Scientist: A methionine sits on a helix of our target, a DNA-directed RNA polymerase from Candidatus Altarchaeota (possibly one domain of it), just ahead of a cluster of acidic residues. The binder is an antibody Fv.

Target: MSDEDLNTNNITIDESGKSVTVRVNPKLYKVHVIMRAADELIDDNHIIINGDPEKSIIVKFISKKDEVTREELLKTAYEFNTLLVAISGKG

Starting design: VH: EVQLVQSGAEVKKPGESLKISCKGSGYNFTQDYFAWVRQMPGKGLEWMGMIMFQLSNTRYSPSFQGQVTISADKSITTAYLQWSSLKASDTAMYYCARREFGSGGRFEYWGQGTLVTVSS VL: DIVMTQTPLSSPVTLGQPASISCRSSQSLESLLGRTLLSWLQQRPGQPPRLLIYKGSKRASGVPDRFSGSGAGTDFTLKISRVEAEDVGVYYCMQSLQEPYTFGGGTKVEIK

Co-folded model of the target and the binder:
């Protein structure tokens, strides 16, 4: 996978359509920033964090809703990315 | 049943090293932070720092940075607090607490405490 | 660092009467999405701290409903509607918005 593909495809919805995964570069966002951003979204999602803290951190959001759309999952991922930026700017 | 079990009380002399432990059981703690909290005799609570097992992410209060080492062994779900050279002022009760992921820093589970006494 | 100021330092209370504990923070404890990152802990004599209230107002599991938390922003209150003998101890507020996490100085509740 090229670097360009990684930059444009860091969000993945699983084949079941019930979860969305965001791949985060730990050189861009420290682990505690990632954890704080995810924490803001926990009321509506089960969240699993995995990966390699030196290479790539994988944050999976599993919607707590009985029915969830692709658009809602993408909104969660975009909100998470927005939170990463906002929290990183506040320190 | 969720439990945090700490190692036993310690009586040490100044200049000695020490490593105390906090073992979690009954829950998958790898997604949470384990925090260390100091309570000096007759005083309040102080957050020393915390570690997240899954990513080996360690955070320190500035007051304790360089004074202690926080580490973990995730294979046995155990967190450690370590001094290379104890001082009399390290005499205190030390608690471990689990910071629940997703609750805004909720410290729901606490260990029983480890009393460390440092005296000549 | 966020400074947490508790009042009173000591609250002697007649059994069965209410108690009220105040906590003020040097800055707002609201997160970006409006979560209140304030907890209340109880420490009975000789015991570890116990979580009572989280997110400003939510009771932890097993905590009796005579304990309630309220407030937002920088001003928070823990109330005990009817103090019982088992409520004797020191109560701490704690913020988890920003590292280092910090505690209030504690309020000792005792039966007079």

How do they meet?

Colleague: All structures and outcomes here are computed, not measured, so real binding may differ. Numbering is sequential along each chain; binder residues are marked heavy or light, and the rest are the target's. The heavy chain covers that methionine, M35, along with I49 and D39, while the light chain meets E40, D43, L83 and I87.

Scientist: What does heavy Q31→M + heavy S103→R + light L32→W do?

Colleague: Predicted binding is reduced. The three positions lose their hydrogen bonds to the I49 backbone, D39 and E40, respectively. The tryptophan also gives up I87 and K90, so no single loss can be blamed.

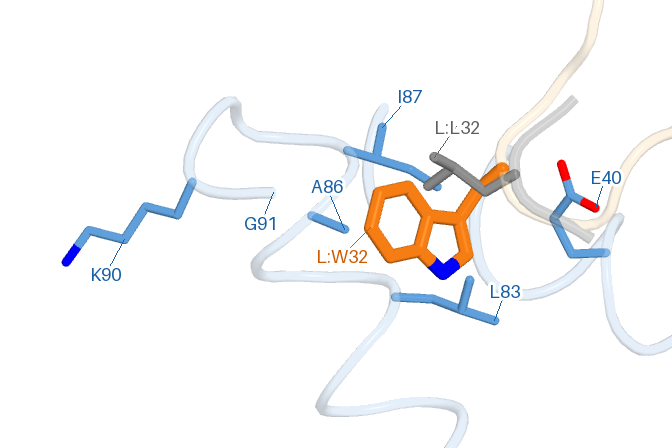
Light L32→W near E40, L83 and I87, with the old side chain gray, the new one orange and target residues blue. These views use one predicted model apiece and draw its polar contacts as dashes; the text follows the consensus of the predictions, so the two can differ.

Scientist: And heavy R59→H + heavy F101→G + heavy G102→Y?

Colleague: Predicted binding is essentially unchanged, so the starting design stays. Hydrogen bonds to H32 and D39 disappear, as does the phenylalanine's broad hydrophobic contact. The tyrosine settles against M35 and R36, which may compensate.

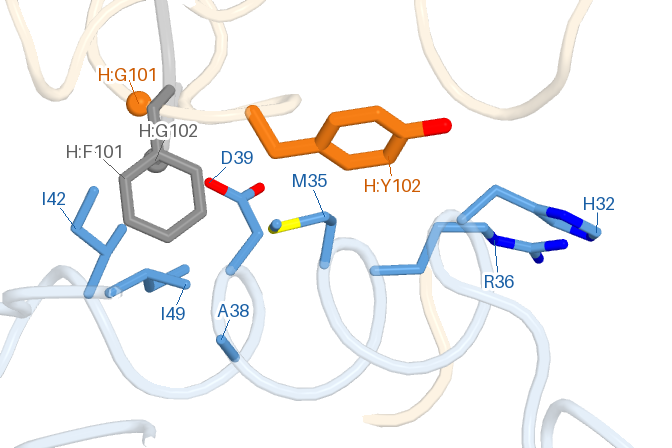
Heavy F101→G + heavy G102→Y beside M35, R36, D39 and I42.

Scientist: What about heavy Q31→I + heavy L55→I + light R35→V?

Colleague: It is strongly disfavored by the calculation. The original residues touch I49, P53, I57 and E40, but the mutant cannot be placed reliably on the target, leaving no new contacts to explain why.

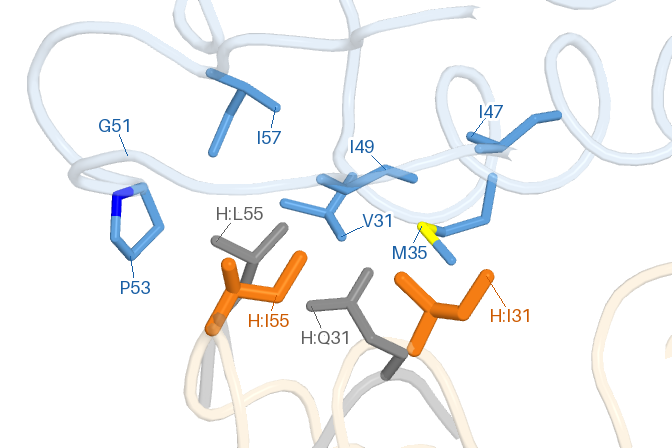
Heavy L55→I + heavy Q31→I with I47, I49, P53 and I57.

Scientist: How does heavy Y33→F + light R35→N + light Q98→E fare?

Colleague: It is computed to be about neutral and is not kept. Heavy F33 still rests on M35, suggesting the hydroxyl is dispensable. Light N35 gains a hydrogen bond to E40, heavy S103 loses one to D39, and light E98 only grazes R36.

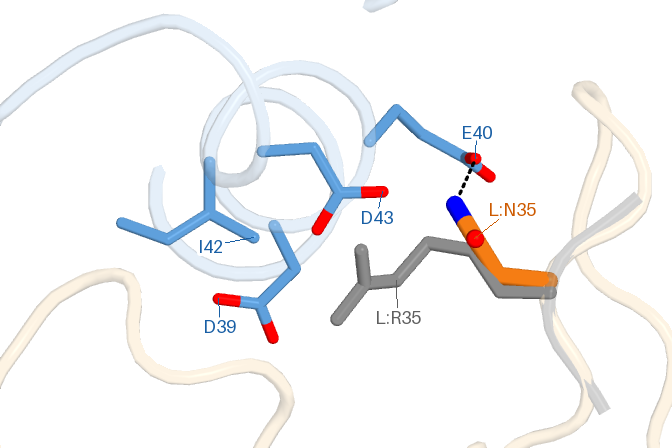
Light R35→N near D39, E40, I42 and D43.

Scientist: And heavy L55→N + light R35→P?

Colleague: This mutant is expected to be a much weaker binder. No dependable arrangement emerges. Polar asparagine may suit the I49, P53 and I57 patch poorly, and proline may distort the loop facing E40, but both are guesses.

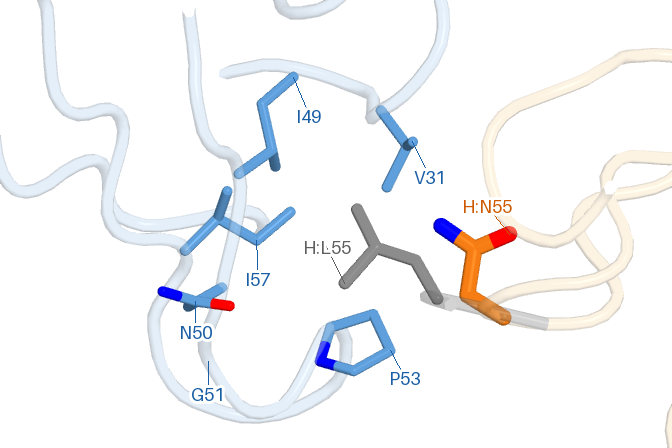
Heavy L55→N with I49, P53 and I57.

Scientist: What happens with heavy L55→F + light R35→H?

Colleague: The modelled interface improves, making this the best design so far. Phenylalanine keeps the leucine's partners and adds V31 and N50, probably filling the patch more fully. Histidine stays against E40 and adds a hydrogen bond to its backbone. Either change could be responsible.

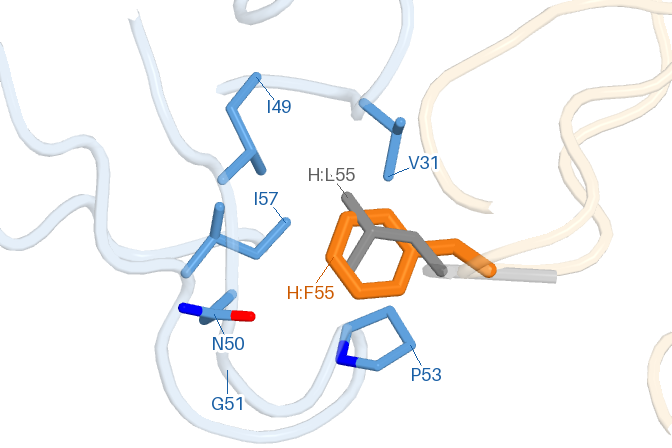
Heavy L55→F among V31, I49, N50, P53 and I57.

Scientist: From there, heavy G102→R + light S31→D + light L97→I?

Colleague: Predicted binding is sharply reduced, with no trustworthy placement. Aspartate could repel E40, which the serine hydrogen-bonds, and arginine could disturb the backbone bond that the glycine makes to D39.

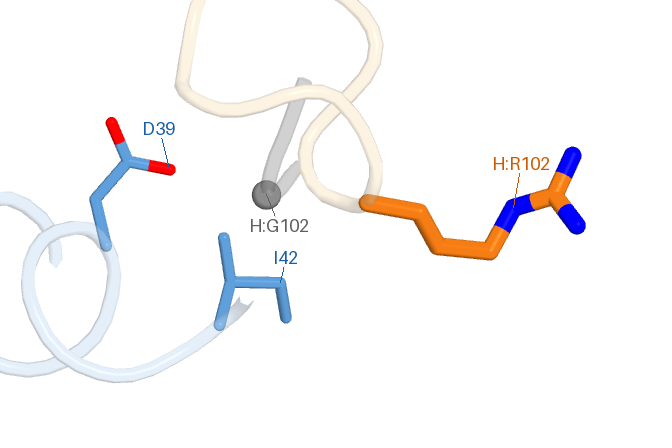
Heavy G102→R with D39 and I42.

Scientist: And heavy F55→Y + light H35→A?

Colleague: That pair is computed to be unfavorable. Tyrosine retains most of the packing and adds hydrogen bonds to the N50 and G51 backbone, but alanine lets go of E40. That loss may outweigh the new bonds.

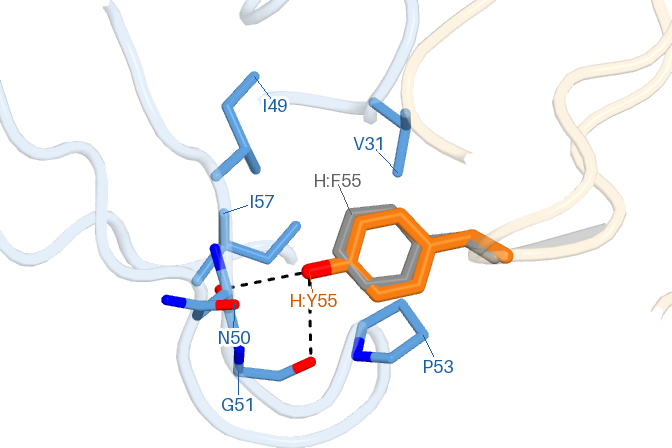
Heavy F55→Y beside I49, N50, G51 and P53.

Scientist: What of heavy Q31→W + light L33→H + light K55→A?

Colleague: The modelled interface deteriorates badly. Tryptophan trades hydrogen bonds to the I47 and I49 backbone for packing, and alanine removes the salt bridge to D43. Light H33 keeps the leucine's contacts and adds E79, so the lost polar pairings seem likelier causes.

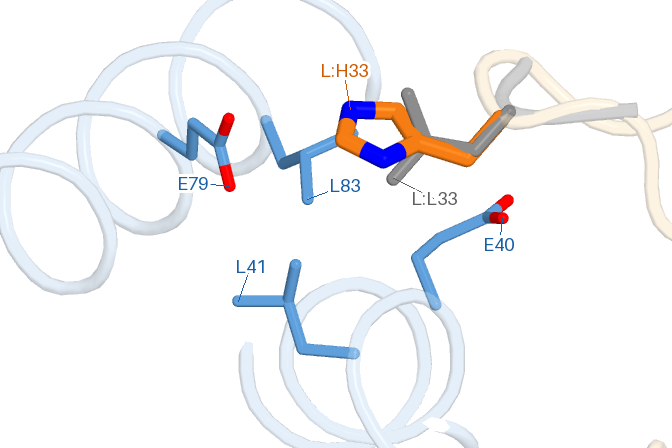
Light L33→H near E40, L41, E79 and L83.

Scientist: How about heavy Q31→Y + heavy N57→Y + heavy R99→K?

Colleague: The calculation heavily disfavors it. Heavy Y31 lies against the target strand without the glutamine's hydrogen bonds, and lysine fails to keep the arginine's salt bridge to D39 despite sharing its charge. Heavy Y57 bonds to the H32 backbone, but heavy R59 loses its own bond to H32.

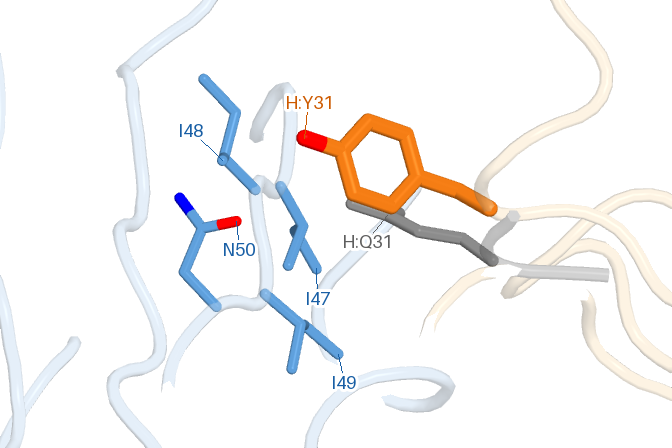
Heavy Q31→Y along I47, I48, I49 and N50.

Scientist: And light S31→R + light L32→H?

Colleague: A weaker binder is expected. Light R31 exchanges a hydrogen bond to E40 for a salt bridge to D39, while heavy R99 loses its bridge there, as though the arginines compete. Light H32 adds contact with E40 and A86, apparently without making up the difference.

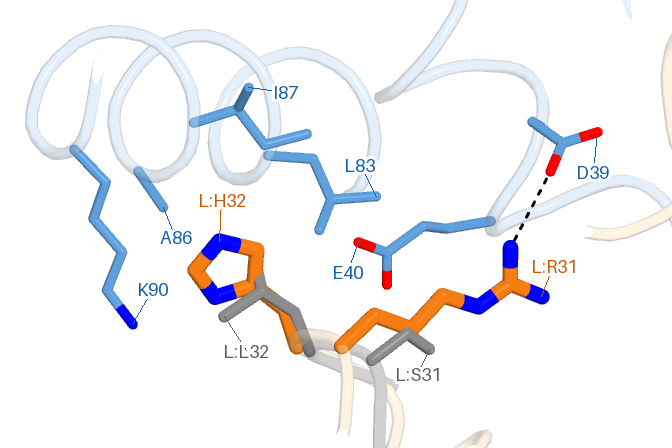
Light L32→H + light S31→R near D39, E40, L83 and I87.

Scientist: What does heavy Q54→D + heavy F55→Y + heavy G105→R give?

Colleague: It is computed to be highly unfavorable. Of the old residues, only heavy F55 makes substantial contact, around I49 and P53. The mutant's position is too uncertain to show which change does the harm.

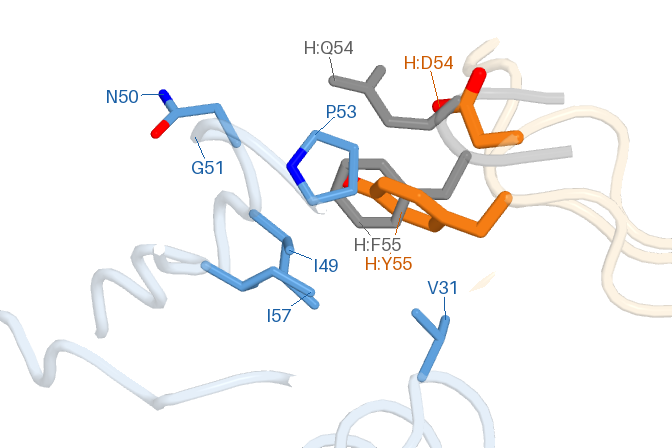
Heavy F55→Y + heavy Q54→D with I49, N50 and P53.

Scientist: And heavy M52→F + heavy Q54→R + heavy E108→D?

Colleague: Predicted binding is improved, and all three changes carry forward. Heavy F52 spans M35 and I49, where methionine reaches only M35. The longer arginine turns a glancing contact into hydrogen bonds with N50 and the I49 backbone. Both plausibly help, while heavy position 108 has no stable contact either way.

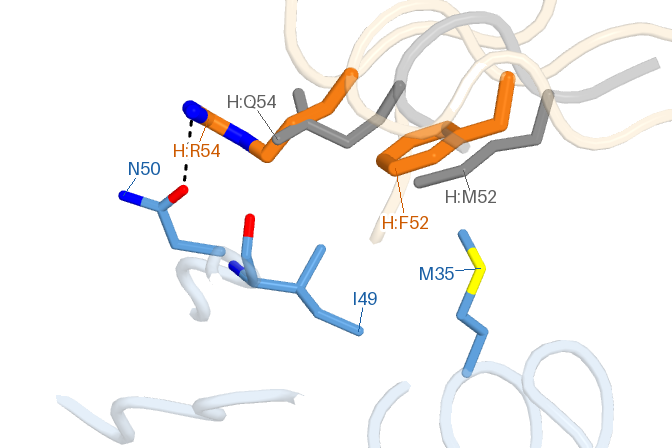
Heavy Q54→R + heavy M52→F beside M35, I49 and N50.

Scientist: What about heavy F52→Y + heavy G104→F + light L32→I?

Colleague: This mutant is disfavored by the calculation. Tyrosine loses I49, perhaps because its hydroxyl fits that hydrophobic spot poorly. Heavy F104 presses a nonpolar ring against charged R36, D39 and E40, while light I32 preserves the leucine's contacts.

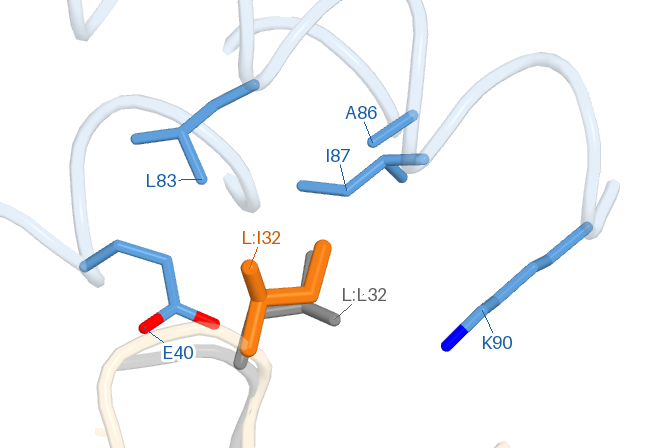
Light L32→I near E40, L83 and I87.

Scientist: And heavy S103→Y + heavy G105→K?

Colleague: Predicted binding falls steeply. Lysine reaches D39 but also comes near the positive R36, which probably repels it. Tyrosine, like the serine, merely brushes the target, and heavy F52 and light H35 both lose packing.

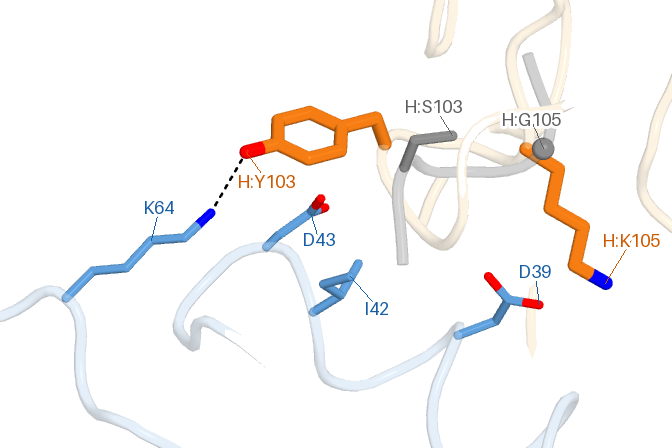
Heavy S103→Y + heavy G105→K with D39, I42, D43 and K64.

Scientist: How does light S31→Y + light K55→Y do?

Colleague: It is expected to bind far more weakly. The serine's hydrogen bond to E40 and the lysine's salt bridge to D43 both vanish. Light Y31 leans on R36, E40 and I87, seemingly a poor substitute for pairing with those carboxylates.

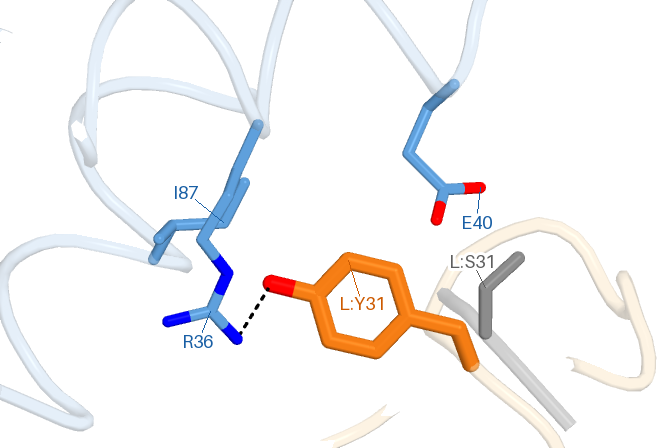
Light S31→Y beside R36, E40 and I87.

Scientist: And heavy Q31→N + heavy S103→G + light H35→R?

Colleague: The modelled interface deteriorates markedly. Asparagine, one carbon shorter than glutamine, loses the bonds to the I47 and I49 backbone, suggesting that reach matters. Arginine gains a salt bridge to D43 but drops the bond to the E40 backbone. Heavy position 103 stays peripheral.

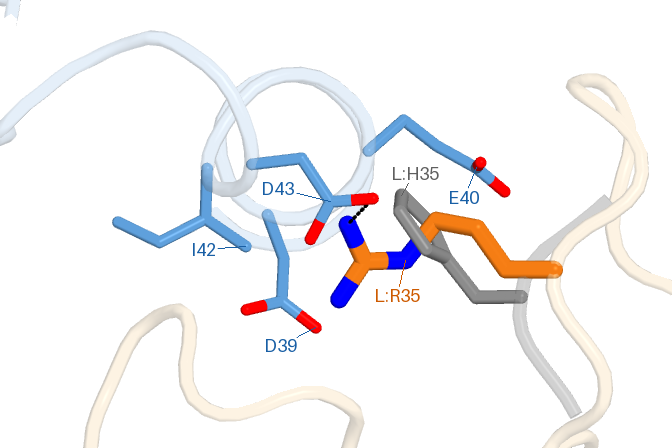
Light H35→R near E40, I42 and D43.

Scientist: What happens with heavy F101→I + heavy G105→R + light L32→I?

Colleague: It is favored by the calculation and becomes the best design so far. Arginine forms salt bridges to D39 and E40, where glycine hardly makes contact. Heavy I101 retains M35, I47 and I49, and light I32 retains L83 and I87, though its backbone bond to E40 goes. The bridges are a plausible cause, but the same arginine appears in an earlier, strongly disfavored mutant, so context seems to matter.

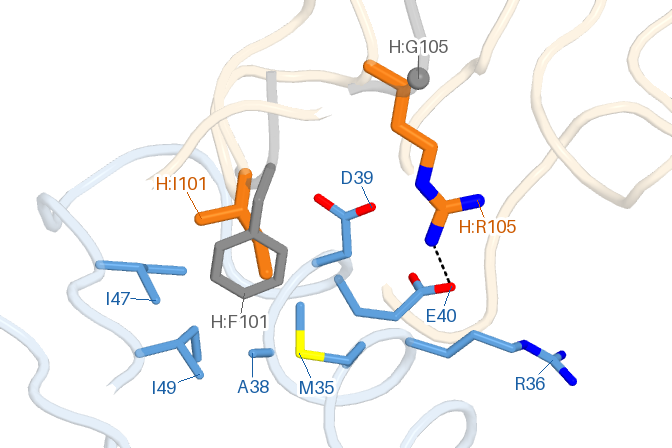
Heavy F101→I + heavy G105→R among M35, D39, E40, I47 and I49.

Scientist: Which design is best overall?

Colleague: That one, which is predicted to bind far better than the start, with a confidently modelled interface. It carries heavy M52→F + heavy Q54→R + heavy L55→F + heavy F101→I + heavy G105→R + heavy E108→D + light L32→I + light R35→H.

Final design: VH: EVQLVQSGAEVKKPGESLKISCKGSGYNFTQDYFAWVRQMPGKGLEWMGMIFFRFSNTRYSPSFQGQVTISADKSITTAYLQWSSLKASDTAMYYCARREIGSGRRFDYWGQGTLVTVSS VL: DIVMTQTPLSSPVTLGQPASISCRSSQSLESILGHTLLSWLQQRPGQPPRLLIYKGSKRASGVPDRFSGSGAGTDFTLKISRVEAEDVGVYYCMQSLQEPYTFGGGTKVEIK

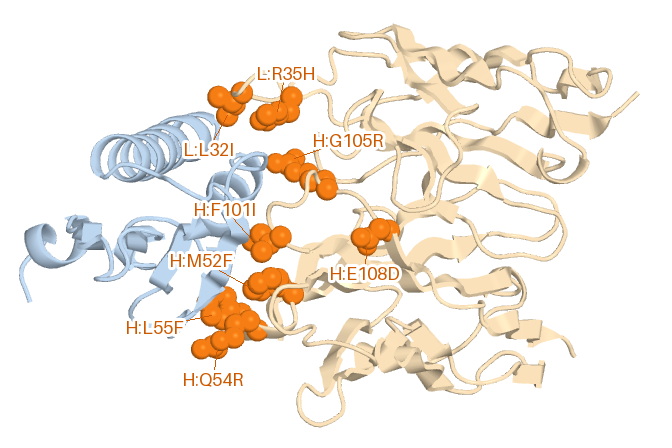
The whole final complex, with the target pale blue, the binder pale orange and side chains that differ from the start as orange spheres.

Scientist: So what does this target want from a binder?

Colleague: The predictions favor hydrophobic cover with polar partners alongside. Phenylalanines at heavy 52 and 55 and isoleucine at heavy 101 cover M35, I47, I49, P53 and I57, while aliphatic residues at light 32 and 33 meet the helix bearing L83 and I87. Along the target strand, the preference is for long hydrogen-bonding side chains, heavy Q31 and heavy R54. The acidic cluster takes heavy R99 and heavy R105 at D39, heavy R105 and the small light S31 at E40, and light K55 at D43, with light H35 beside I42.

The calculation disfavors every mutant that replaces heavy Q31, light S31 or light K55, or puts tyrosine at heavy 52 or 55. It also cautions against positive charge close to R36. Since the changes always come in groups, each of these preferences remains an inference.